The starting design is a 63-residue minibinder that lays two helices against a bacterial thioesterase.

Target sequence: MNLYFRLFWLLLTRRLRPALPLMGESRVQMRVWPNDLDFNFHMNNGRYLTLLDLGRLDLMLRTKLWGLVRRKRWMPVVASVNARFRRALNPFQSFTMVTRTLGWDEKFIYLEQRFLDGQDRLMFHAIVKAALVGPGGTVPTDEIMAAMDEPMVSPVLPDAVQAWAAAERALADSVAAG

Starting design: MLTEEEKKEAMKKIQKLYVKLMSILVDYEDKNDVDESEELIIELLMAILLLIFQRYYQKYYFN

Helix 1 of the binder runs along the target stretch from R70 to M75. Its Y18 rests on target W74 and M75 and hydrogen-bonds to the W74 backbone, while its D27 and E29 form salt bridges with target R73 and R70. Helix 2 sets L40, L44 and A47 against a hydrophobic patch made of target L7, F8, L11, L12 and L57. It then passes target W66 and D53 and reaches the strand carrying V77 and V78.

All structures and effects on binding described here are computed predictions, not measurements. Each mutant is made from, and compared with, the best design so far, called the reference.

## Mutant 1: D27E/F53R

D27E/F53R ranks worse than the starting design. On helix 1, the longer E27 keeps the salt bridge to target R73. On helix 2, R53 lies against target M75 as the phenylalanine did, but brings a charge to a nonpolar neighbour. Binder Q54 and R55 both lose their polar links to target D53, although there are gains elsewhere, including a hydrogen bond from binder Q15 to the target G134 backbone. The new charge and lost links may explain the decline, but neither substitution is tested alone. Both are dropped.

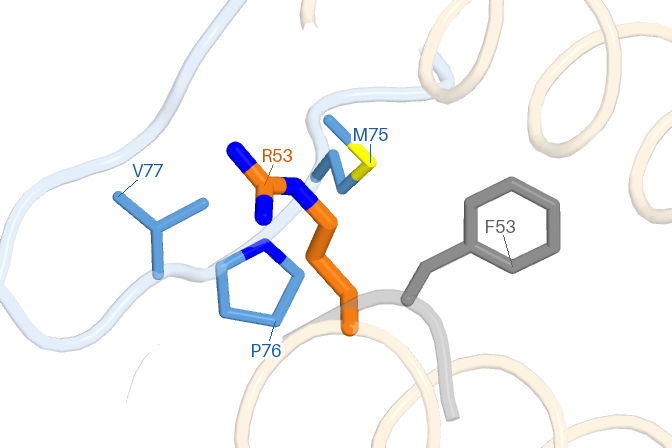
F53R beside target M75, P76 and V77, with the old side chain in gray, the new one in orange and target residues in blue. Only one of the repeated predictions is pictured each time, with dashes for its possible hydrogen bonds; the text follows the consensus of the predictions, so the two can differ.

## Mutant 2: Q15E/Q54G

With Q15E/Q54G, predicted binding is essentially unchanged. E15 on helix 1 has much the same shape as glutamine and still meets target M75 and G134. Glycine at 54 on helix 2 gives up the hydrogen bond to target D53 and only grazes M75, P76 and V77. Elsewhere, binder Y61 gains a hydrogen bond to target K107, and binder F53 leaves target M75. These changes may offset one another, or each may matter little. The starting design remains the reference.

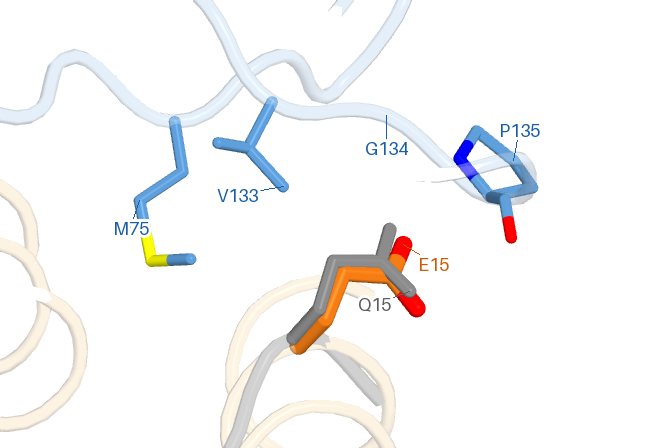
Q15E with target M75, V133, G134 and P135.

## Mutant 3: L40I

L40I ranks about level with the reference and is not kept. Leucine at this helix 2 position sits against target F8, L11 and L12, whereas isoleucine, which branches closer to the backbone, only brushes L12 and R15. Binder Q15 also loses touch with target M75. Since the thinner packing carries no clear penalty, position 40 may contribute less than its contacts suggest.

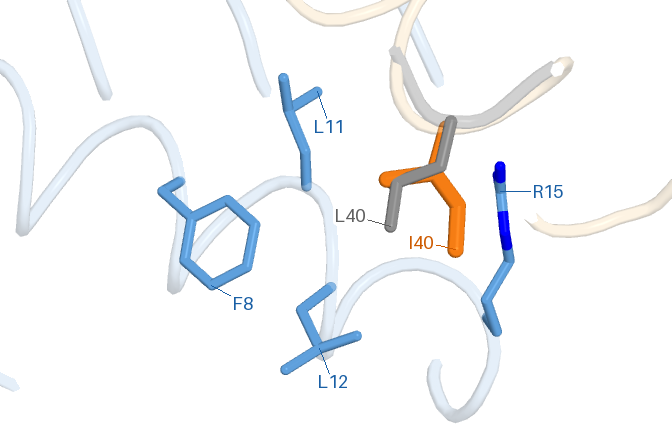
L40I next to target F8, L11, L12 and R15.

## Mutant 4: L50I/Q54G

L50I/Q54G, both on helix 2, is predicted to strengthen binding. I50 keeps leucine's nonpolar partners, target W66 and P76. G54 again forfeits the hydrogen bond to target D53 and skims P76 and V77, while binder Y61 gains contact with target F108.

Isoleucine may fit this surface better, or removing the glutamine may let the helix settle. Q54G brought no gain alongside Q15E, so its effect may depend on its partner, and neither substitution can take sole credit. This mutant becomes the reference.

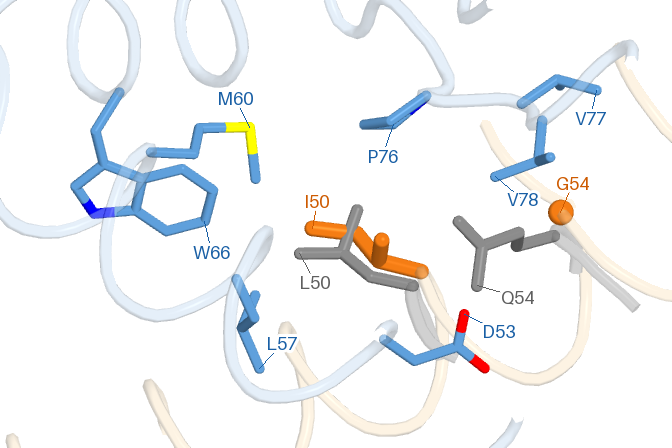
L50I/Q54G among target D53, L57, M60, W66, P76, V77 and V78.

## Mutant 5: F62Y

F62Y leaves predicted binding about where it was. In the binder's C-terminal loop, F62 has no lasting contact with the target, while tyrosine reaches target V77, A79 and F108. At the same time, binder Y61 loses target F108. One ring appears to take over from its neighbour, which could explain why the new contacts bring no net benefit. The reference stands.

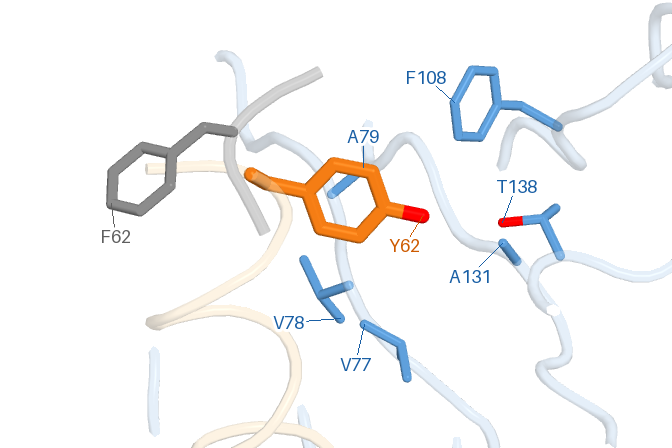
F62Y with target V77, V78, A79, F108, A131 and T138.

## Mutant 6: L40F

The modelled interface is no better or worse with L40F. Phenylalanine covers target F8, L11 and L12, just as leucine does. Binder E36 adds a salt bridge to target R15, and binder L51 touches target L7. The patch seems to accept a larger hydrophobic side chain without rewarding it, and L40 stays.

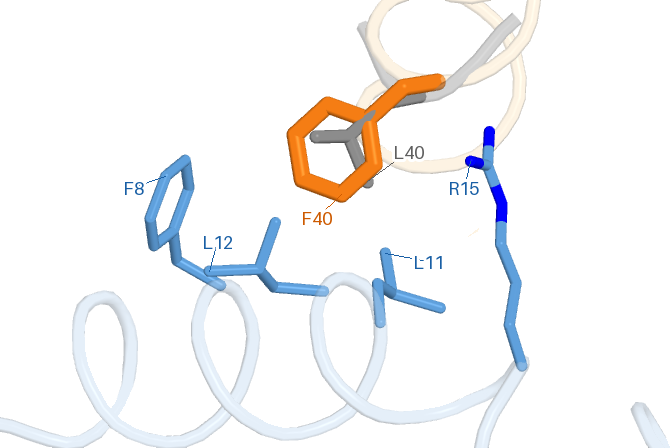
L40F against target F8, L11, L12 and R15.

## Mutant 7: A47L

A47L ranks much like the reference. Alanine, in the middle of helix 2, contacts target L7 and L57. Leucine keeps L7 and trades L57 for target L11, L61 and W66. Binder E43 and L51 pick up target L11 and L57 respectively, while binder Y61 loses target F108. There is evidently room for a larger nonpolar group, but filling it brings no predicted advantage, so alanine is retained.

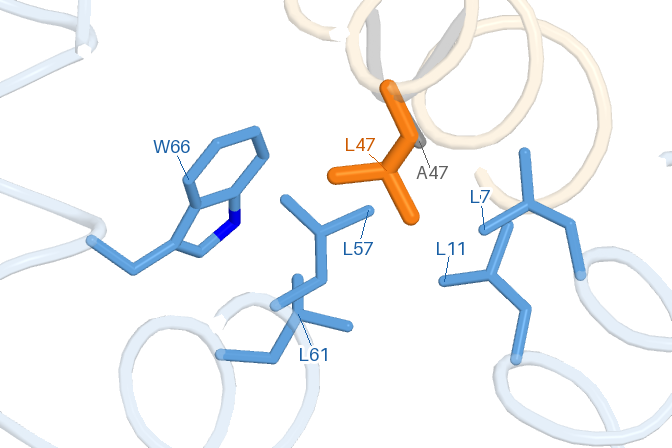
A47L surrounded by target L7, L11, L57, L61 and W66.

## Mutant 8: Q58E

Predicted binding holds steady with Q58E. In the reference, Q58 at the end of helix 2 leans on target V78. Glutamate touches both V77 and V78 and hydrogen-bonds to the V78 backbone, as glutamine did in the starting design. Binder I14 loses contact with target M75. Either side chain can accept a backbone hydrogen bond, so the charge may add little. The substitution is set aside.

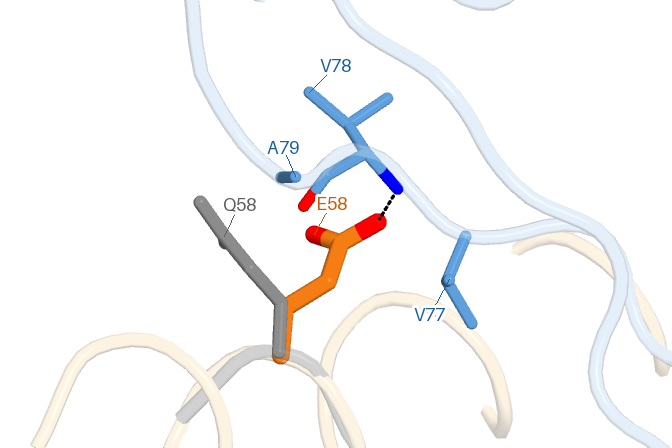
Q58E alongside target V77, V78 and A79.

## Mutant 9: E43D

E43D makes no clear difference to the ranking. On helix 2, glutamate forms salt bridges with target R14 and R15, while the shorter aspartate reaches only R14. An acid paired with R14 may be all this position needs. The reference keeps E43.

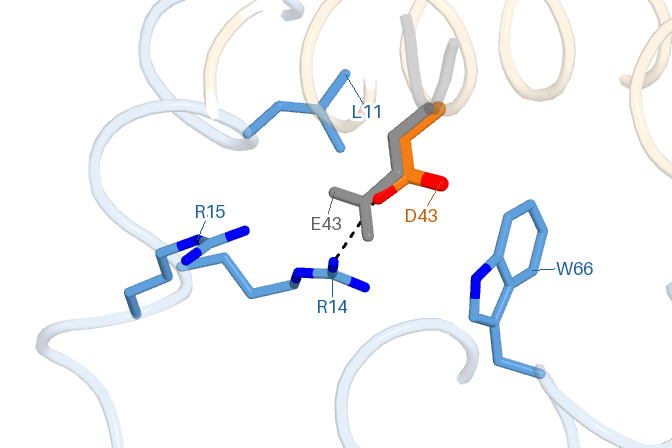
E43D near target L11, R14, R15 and W66.

## Mutant 10: F62N

The modelled interface improves with F62N. The loop phenylalanine has no stable partner on the target, and asparagine makes only glancing contact with target K107, so direct contacts do not explain the gain. A small polar residue may suit this loop better than an aromatic one, which would also fit the lack of benefit from tyrosine. F62N joins L50I/Q54G in the reference.

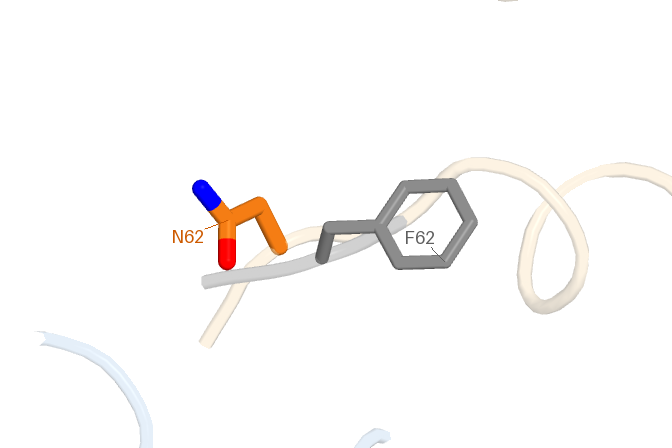
F62N, with no target residue near enough to be drawn.

## Mutant 11: L40F

On the updated reference, L40F leaves predicted binding unchanged. The ring again takes over leucine's contacts with target F8, L11 and L12, and binder L51 again gains target L7. The agreement with mutant 6 supports reading position 40 as tolerant of different hydrophobic shapes. L40F is not carried forward.

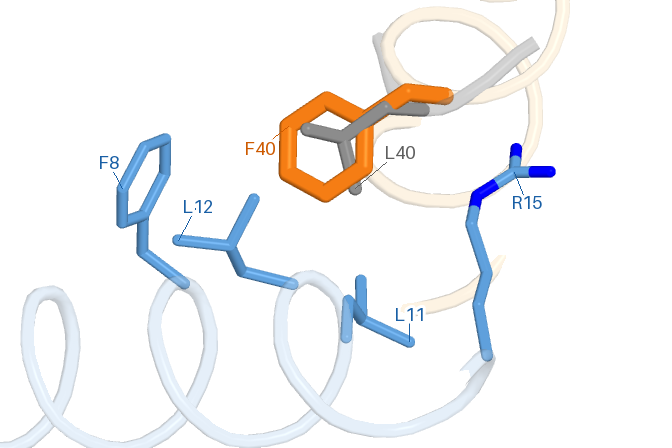
L40F beside target F8, L11, L12 and R15.

## Mutant 12: A47L/I52K

A47L/I52K ranks on a par with the reference. L47 retains target L7 and L57 and extends to L11, L61 and W66, with the same gains at binder E43 and L51 as before. Further along helix 2, I52 has no persistent target contact, and lysine there scarcely reaches target Y4. The charge is probably tolerated because it lies outside the packed surface. Neither substitution is kept.

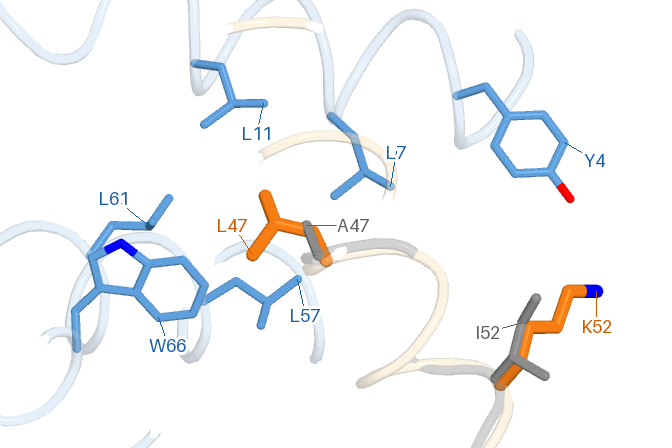
A47L/I52K with target Y4, L7, L11, L57, L61 and W66.

## Mutant 13: A47L/Q58E

The pair A47L/Q58E has no appreciable effect on predicted binding. L47 touches target L7, L11, L61 and W66, giving up L57. E58 adds contact with target V77 and keeps the hydrogen bond to the V78 backbone, which glutamine also makes in the current reference. Two substitutions that were neutral separately show no sign of helping each other, and the reference stays.

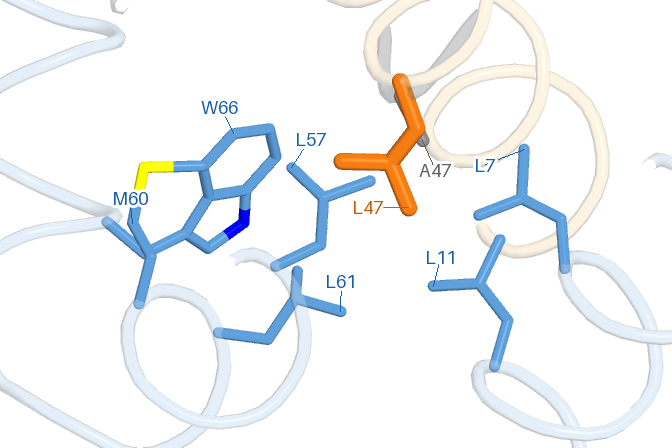
A47L amid target L7, L11, L57, M60, L61 and W66.

## Mutant 14: A47L

A47L alone, now in the presence of N62, ranks about the same as the reference. Leucine adds target L11, L61 and W66 to alanine's L7 and L57. Every mutant carrying it shows broader packing without a better rank, perhaps because accommodating the larger side chain costs as much as it returns. A47 remains.

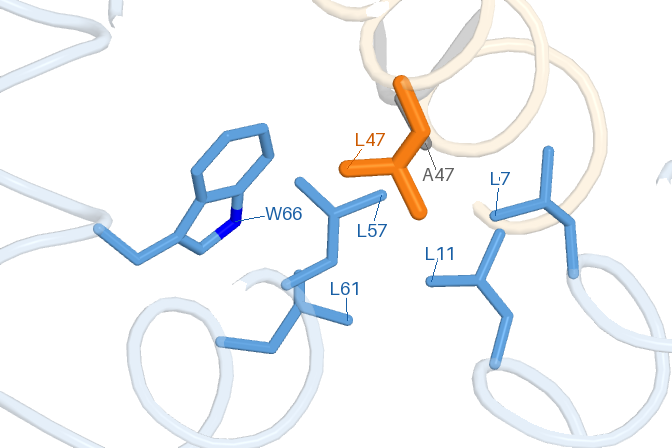
A47L facing target L7, L11, L57, L61 and W66.

## Mutant 15: Y18D/N63Y

Y18D/N63Y is predicted to weaken binding greatly. In the reference, Y18 on helix 1 lies on target W74 and M75 and hydrogen-bonds to the W74 backbone, while the terminal N63 hydrogen-bonds to target S80. The mutant cannot be placed reliably on the target, so its contacts are unknown.

Aspartate lacks tyrosine's reach and ring surface and would put a charge beside nonpolar residues. That makes Y18D a plausible cause, but the bulky tyrosine at 63 could also contribute. Both substitutions are discarded.

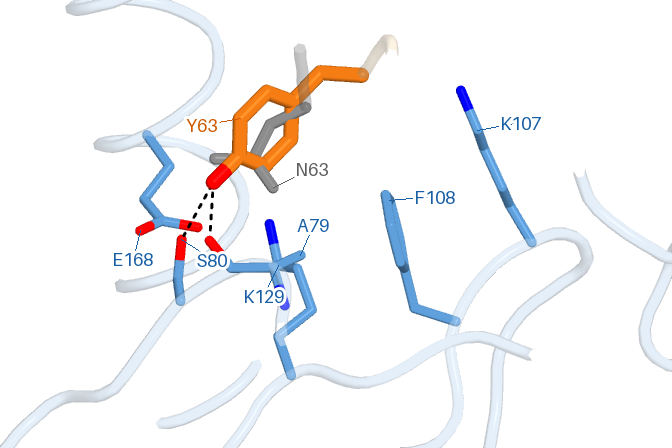
N63Y with target A79, S80, K107, F108, K129 and E168.

## Mutant 16: Q15K/N62Y

Predicted binding is reduced by Q15K/N62Y. On helix 1, K15 exchanges glutamine's contacts with target M75 and G134 for contact with V133 and a hydrogen bond to the P135 backbone. In the loop, where asparagine only grazed target K107, Y62 spreads over V77, V78, A79 and F108, and binder Y61 loses target A79 and F108.

As in mutant 5, tyrosine at 62 seems to compete with Y61, and here it also replaces the favored asparagine. The share due to Q15K cannot be separated out. The reference is retained.

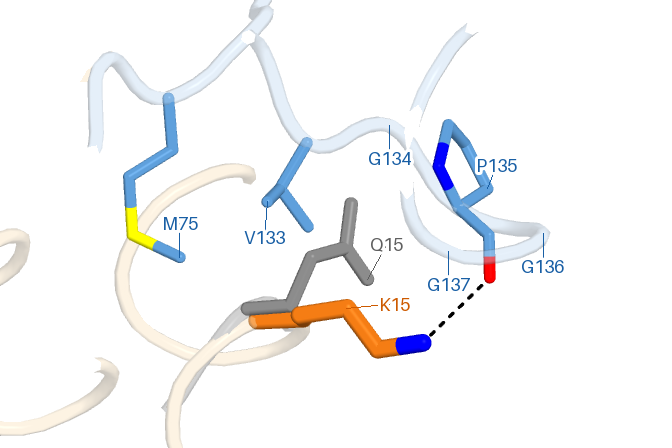
Q15K near target M75, V133, G134, P135, G136 and G137.

## The final design

The best design is mutant 10, which carries L50I/Q54G/F62N. It ranks far better than the starting design, and its interface is predicted with confidence.

Final sequence: MLTEEEKKEAMKKIQKLYVKLMSILVDYEDKNDVDESEELIIELLMAILILIFGRYYQKYYNN

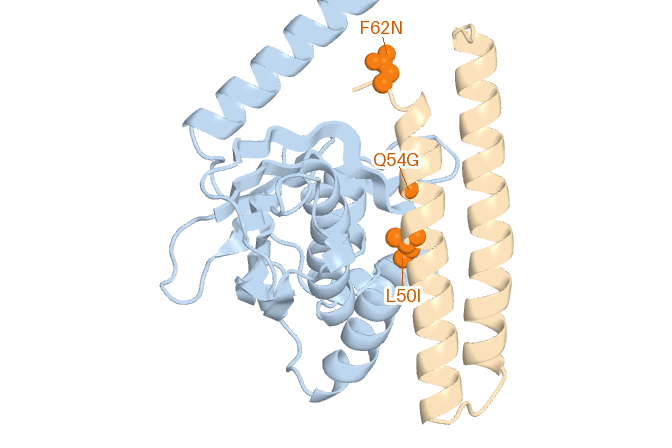
The whole final complex, with the target in pale blue, the binder in pale orange and the side chains that differ from the start as orange spheres.

The predictions favor a hydrophobic face on binder helix 2. L40, L44 and A47 cover the target patch around L7, F8 and L11, M46 and I50 meet target W66, and Y57 lies on target M75, V77 and V133. Isoleucine at 50 and glycine at 54 are favored as a pair. Extra bulk at 40 or 47 is tolerated but earns nothing. On helix 1, the modelled interface uses Y18 for both ring packing and a hydrogen bond at target W74.

Around this core, the modelled charges are complementary. Binder D27, E29, E39 and E43 pair with target R73, R70, R15 and R14 respectively, and binder R55 pairs with target D53. Either acid serves at binder position 43, and either glutamine or glutamate at 58 can bond to the target V78 backbone.

In the binder's tail, the predictions favor a small polar asparagine at 62, with Y61 covering target V77, A79 and F108. They argue against an aromatic residue at 62 and against the combinations D27E/F53R, Q15K/N62Y and especially Y18D/N63Y. Each of those pairs puts a new charge at a position that touched target M75, so charge there deserves caution, although Q15E is tolerated alongside Q54G.